Tuning an antibody Fv against a cyanobacterial ATPase domain

The target was a histidine kinase/HSP90-like ATPase domain-containing protein from Chroococcales.

Target sequence, possibly a single domain: MPSEVLNSPSFPLQFHLQVRTELAALIPVLQWFESHGCPFLPESVLWQCKVALAEGFTNTVRYAHKNLPPTTPIDLELTFSSHSLEIKIWDQGQPFDLQAKLNSPQQDPVAPLEMESDRGLLLMRSLTDTLQYIRTGEGRNCLILQKSF

Starting Fv, numbered sequentially along each chain: VH: EVQLQESGPSLVKPSQTLSLTCSVTGDSLILYDWSWIRKFPGNKLEYMGYIFVLGLTNYHPSLKSRISITRDTSKNQYYLQLNSVTTEDTATYYCARIPGEYWGQGTSVTVSS VL: DIVLTQSPATLSVTPGDSVSLSCRASQSVDRLFHWYQQKSHESPRLLIKYVSQSVSGIPSRFSGSGSGTDFTLSINSVETEDFGMYFCQQSLISSITFGGGTKLEIK

All structures and binding changes described here came from computational prediction, and none was measured.

The first round altered the binder by heavy-chain L31G + R97V, and its predicted grip on the target was greatly loosened. In the starting design, which served as the template, Leu31 in CDR-H1 lay against target Leu127, and Arg97 in CDR-H3 formed a salt bridge with target Glu43. The variant could not be placed reliably on the target. Glycine has no side chain to bury and valine has no charge, so either loss could have been responsible.

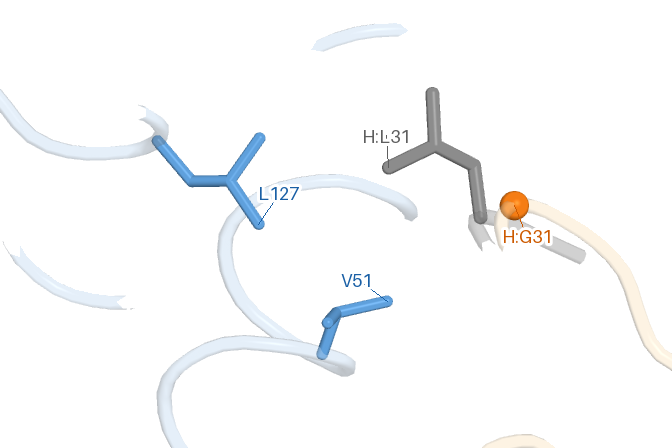
Heavy-chain L31G near target Val51 and Leu127, with the old side chain in gray, the new in orange and target residues in blue. Here and below, any dashes link polar atoms that lie close in one sampled model; the text follows the consensus of the predictions, so the two can differ.

Round two combined heavy-chain L31Y with light-chain Y50Q, and the predicted outcome was a large loss of affinity. Light-chain Tyr50, in CDR-L2, had hydrogen-bonded to target Glu34 while resting against Glu34 and Cys38. Glutamine can form hydrogen bonds but lacks the broad ring, and tyrosine may have been too bulky for the place of heavy-chain Leu31. Again no dependable binding pose emerged, and the two effects could not be separated.

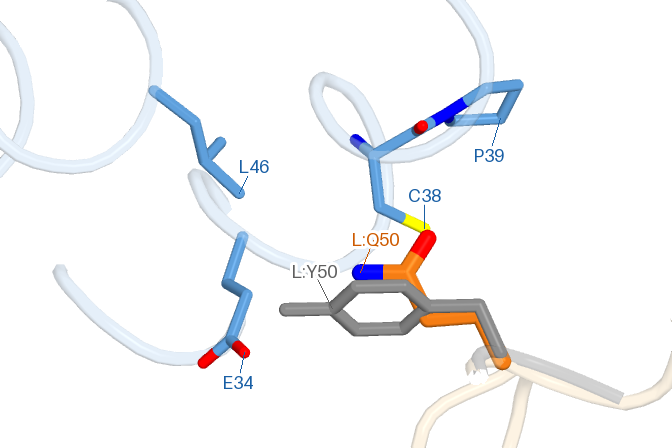
Light-chain Y50Q, laid onto the earlier design's pose, with target Glu34, Cys38, Pro39 and Leu46.

Swapping in light-chain L32R gave a weaker predicted binder. Leu32, in CDR-L1, had packed against target Glu34, and arginine made a salt bridge with that residue instead. However, light-chain Arg31 lost its hydrogen bond to the target Ser35 backbone and its contact with Cys38, and heavy-chain Pro99 left target Trp47. The new charge pair apparently did not repay the disturbance around it.

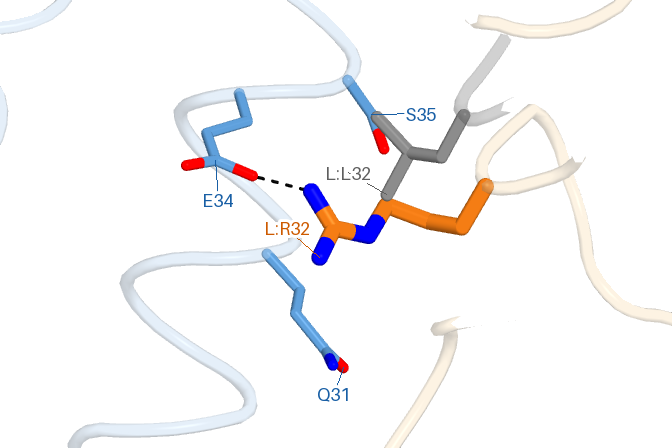
Light-chain L32R with target Gln31, Glu34 and Ser35.

Against the template, heavy-chain T57K + light-chain D30E was predicted to bind better. Thr57, in CDR-H2, had made no lasting contact, and lysine only grazed target Ile27. The longer Glu30 kept the hydrogen bond that aspartate had made to target Ser35. Elsewhere, heavy-chain Phe52 gained contact with target Lys50 and Val51, and heavy-chain Leu31 with Val51, while heavy-chain Val53 left Ala54 and light-chain Arg31 lost its bond to the Ser35 backbone. Better seating of the heavy chain may explain the gain, though neither change could be credited alone. This variant became the template.

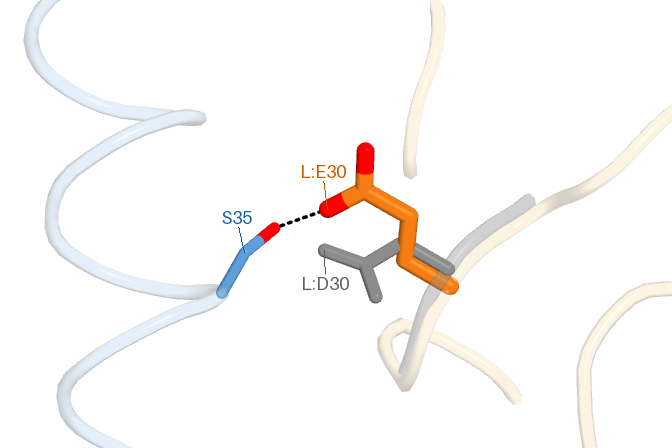
Light-chain D30E with target Ser35.

In round five the binder received heavy-chain F52P, and its modelled grip slackened. The Phe52 ring, in CDR-H2, had lain against target Leu30, Trp47, Lys50 and Val51, a largely nonpolar surface if the lysine's hydrocarbon stem is included. Proline held none of these contacts, and heavy-chain Leu54 also lost target Thr58. Proline was probably too short to reach the surface, and may have bent the loop as well.

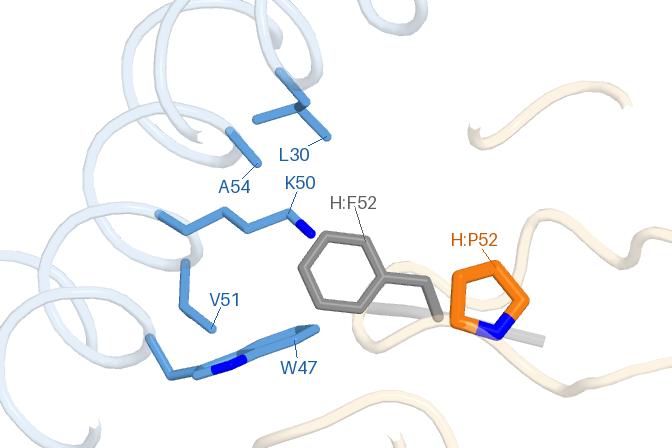
Heavy-chain F52P with target Leu30, Trp47, Lys50, Val51 and Ala54.

For heavy-chain G55D, the predicted outcome was a gain of affinity. Neither glycine nor aspartate at this CDR-H2 position touched the target consistently, so the contacts did not explain the result. An effect on loop shape or overall charge was possible. Asp55 was carried forward in the template.

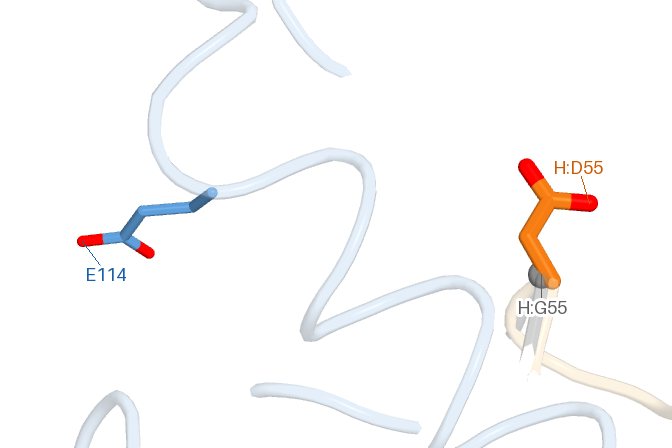
Heavy-chain G55D with target Glu114.

Introducing heavy-chain L54F + light-chain Y50F left a much weaker binder in the prediction. Leu54, in CDR-H2, had fitted against target Ala54, Glu55 and Thr58, and phenylalanine kept only the latter two. Light-chain Phe50 still met target Cys38 and Leu46 but, lacking the hydroxyl, lost both the hydrogen bond and the packing with Glu34. Light-chain Leu92 also left target Gln31. A salt bridge from heavy-chain Asp33 to target Lys50 and a contact from light-chain Leu32 to Ser35 evidently did not compensate.

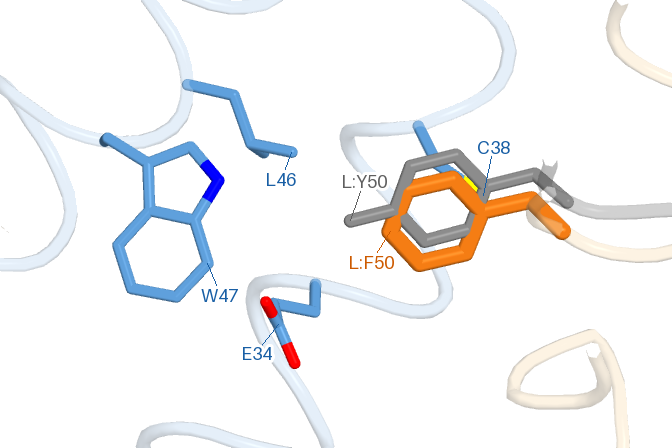
Light-chain Y50F with target Glu34, Cys38, Leu46 and Trp47.

Compared with the template, heavy-chain L54Y alone was predicted to be a poorer binder. Tyrosine hydrogen-bonded to target Glu55 and lay against it, but gave up Ala54 and Thr58. Both aromatic replacements had now lost part of leucine's footprint, suggesting that a rigid ring fitted this stretch of helix poorly.

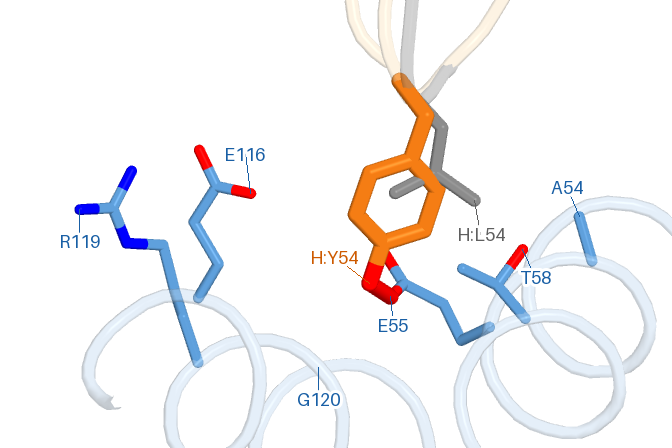
Heavy-chain L54Y with target Ala54, Glu55, Thr58, Glu116, Arg119 and Gly120.

Round nine altered the binder by heavy-chain F52H, which greatly loosened its computed hold. Histidine kept target Leu30 but lost Trp47, Lys50 and Val51. Heavy-chain Leu56 and Pro99 also left target Ile27 and Glu43, respectively, although heavy-chain Asp33 paired with Lys50. A smaller, more polar ring seemed a poor substitute for phenylalanine on this surface.

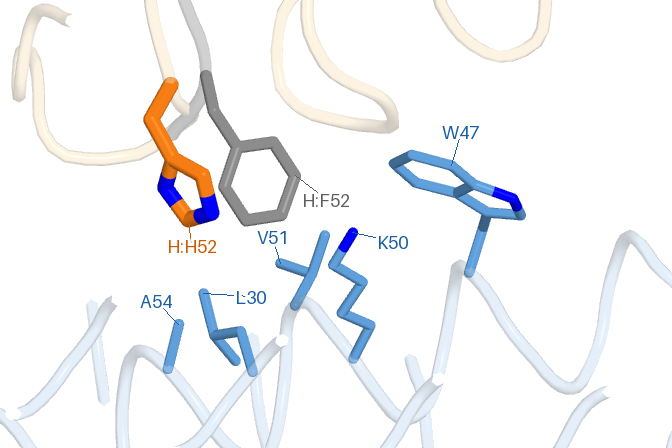
Heavy-chain F52H with target Leu30, Trp47, Lys50, Val51 and Ala54.

With light-chain L32N + I93H, the prediction was essentially no change in affinity. Asn32 traded packing against target Glu34 for a hydrogen bond to Ser35. In CDR-L3, Ile93 had contacted target Ile27 and Gln31 and bonded to Gln31 through its backbone, whereas histidine only brushed Gln31. Light-chain Tyr50 also lost target Leu46. The new bond may have offset these losses, or the lost contacts may have mattered little. The template was retained.

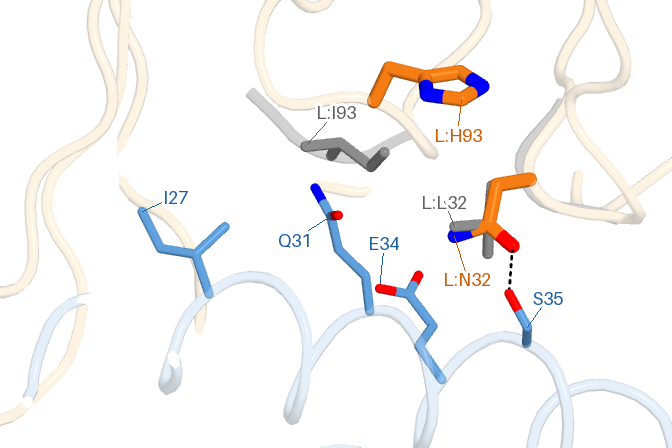
Light-chain L32N + I93H with target Ile27, Gln31, Glu34 and Ser35.

Swapping in heavy-chain F52L was expected to weaken binding. Leucine lost the ring's contacts and merely skimmed target Ile27. As with histidine, the heavy-chain Asp33 salt bridge appeared and the Leu56 and Pro99 contacts with target Ile27 and Glu43 disappeared. Heavy-chain Leu31 also left target Val51. Hydrophobicity alone was apparently insufficient without the size and flat shape of phenylalanine.

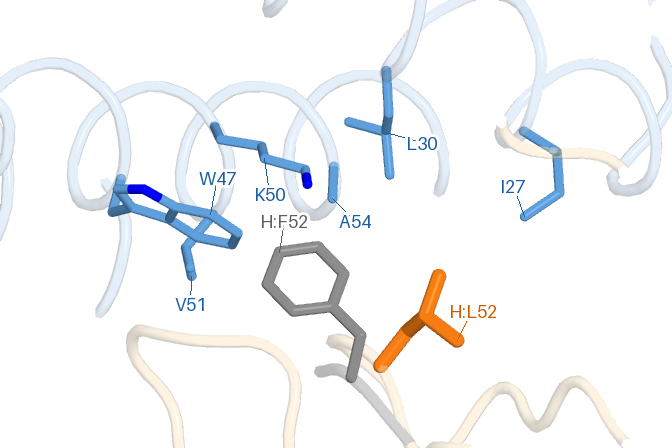
Heavy-chain F52L with target Ile27, Leu30, Trp47, Lys50, Val51 and Ala54.

Against the template, heavy-chain D33N + F52K was predicted to bind far more poorly. Asn33, in CDR-H1, rested against target Trp47 just as aspartate had. Lys52 abandoned the ring's packing and brought a positive charge close to target Lys50, while heavy-chain Leu56 and Pro99 again lost Ile27 and Glu43. The earlier rounds made position 52 the likelier cause, although this pair did not isolate it.

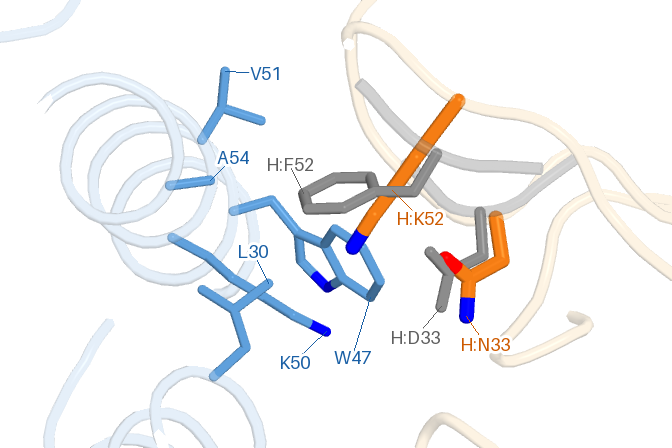
Heavy-chain D33N + F52K with target Leu30, Trp47, Lys50, Val51 and Ala54.

In round thirteen the binder took heavy-chain D33K, and its predicted grip stayed about as it was. Lysine kept the contact with target Trp47 despite lying near Lys50, and heavy-chain Pro99 lost target Glu43. Aspartate had no salt bridge to Lys50 in this template, and tolerance of the reversed charge suggested that an acid was not needed here. The change was not kept.

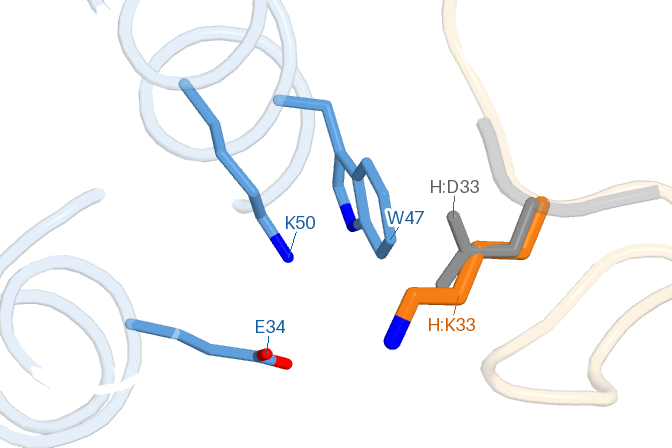
Heavy-chain D33K with target Glu34, Trp47 and Lys50.

For heavy-chain L54Q + light-chain I93L, the computed outcome was little change in affinity. Glutamine lost target Ala54 but stayed against Glu55 and Thr58 and hydrogen-bonded to Glu55 and Arg62, so its flexibility may have let it fit where rings did not. Leu93 shifted its packing to target Pro28 and kept the backbone bond to Gln31. Heavy-chain Asn58 gained target Ile27, and the light-chain Ser91 backbone bonded to Gln31 as light-chain Leu92 left it. The exchanges seemed to balance, and the template stood.

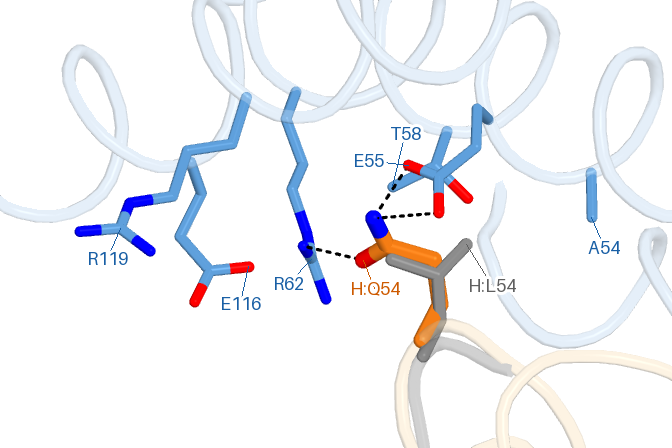
Heavy-chain L54Q with target Ala54, Glu55, Thr58, Arg62, Glu116 and Arg119.

Swapping in heavy-chain D33G + light-chain L92G gave a stronger predicted binder. Asp33 had lain against target Trp47 and Leu92 against Gln31, and the glycines scarcely reached either. Heavy-chain Asn58 gained target Ile27, light-chain Leu32 gained Ser35, and the light-chain Ser91 backbone bonded to Gln31. Light-chain Glu30 lost its bond to Ser35, while Tyr50 and Ile93 of that chain lost packing with target Leu46 and Gln31. Removing side chains may have let the loops settle better, but neither change was tested alone. Both were kept.

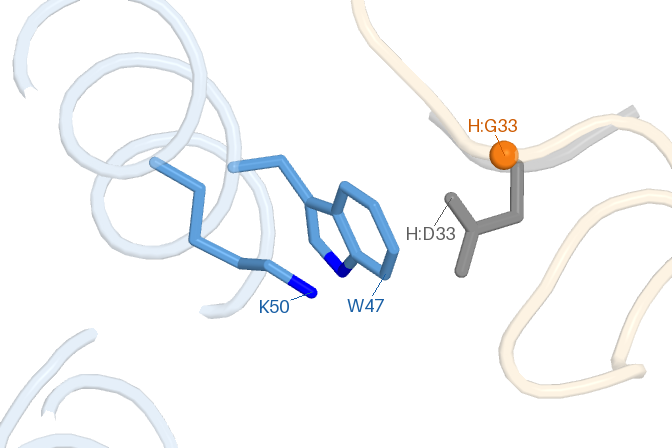
Heavy-chain D33G with target Trp47 and Lys50.

This variant was the best overall, with a confidently modelled interface and far better predicted binding than the starting design. It carried heavy-chain D33G + G55D + T57K and light-chain D30E + L92G.

Final Fv: VH: EVQLQESGPSLVKPSQTLSLTCSVTGDSLILYGWSWIRKFPGNKLEYMGYIFVLDLKNYHPSLKSRISITRDTSKNQYYLQLNSVTTEDTATYYCARIPGEYWGQGTSVTVSS VL: DIVLTQSPATLSVTPGDSVSLSCRASQSVERLFHWYQQKSHESPRLLIKYVSQSVSGIPSRFSGSGSGTDFTLSINSVETEDFGMYFCQQSGISSITFGGGTKLEIK

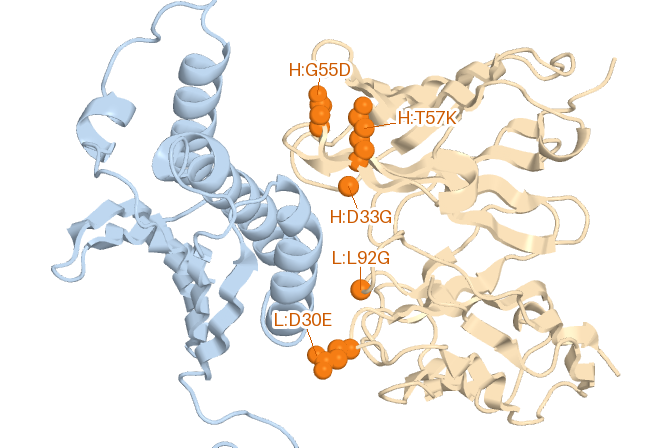
The final complex, with the target in pale blue, the binder in pale orange and side chains that differ from the start as orange spheres.

Above all, the predictions favored a large, nonpolar ring at heavy-chain 52, covering target Leu30, Trp47, Lys50 and Val51. Proline, histidine and leucine all fell short of phenylalanine. At heavy-chain 54 they favored leucine over aromatic rings, with glutamine tolerated in one pairing. Heavy-chain Tyr32, Ile98 and Pro99 surrounded target Trp47, and light-chain Lys49 paired with Glu43, though these went untested. Heavy-chain Leu31 against Leu127, heavy-chain Arg97 against Glu43 and light-chain Tyr50 against Glu34 appeared worth preserving, on the evidence of paired changes only.

The predictions also favored aspartate at heavy-chain 55, and the pairings of heavy-chain Lys57 with light-chain Glu30 and of glycines at heavy-chain 33 and light-chain 92, the last leaving CDR-L3 to hold target Gln31 through its backbone. They disfavored giving up established packing for one new polar bond, as arginine at light-chain 32 and tyrosine at heavy-chain 54 had done.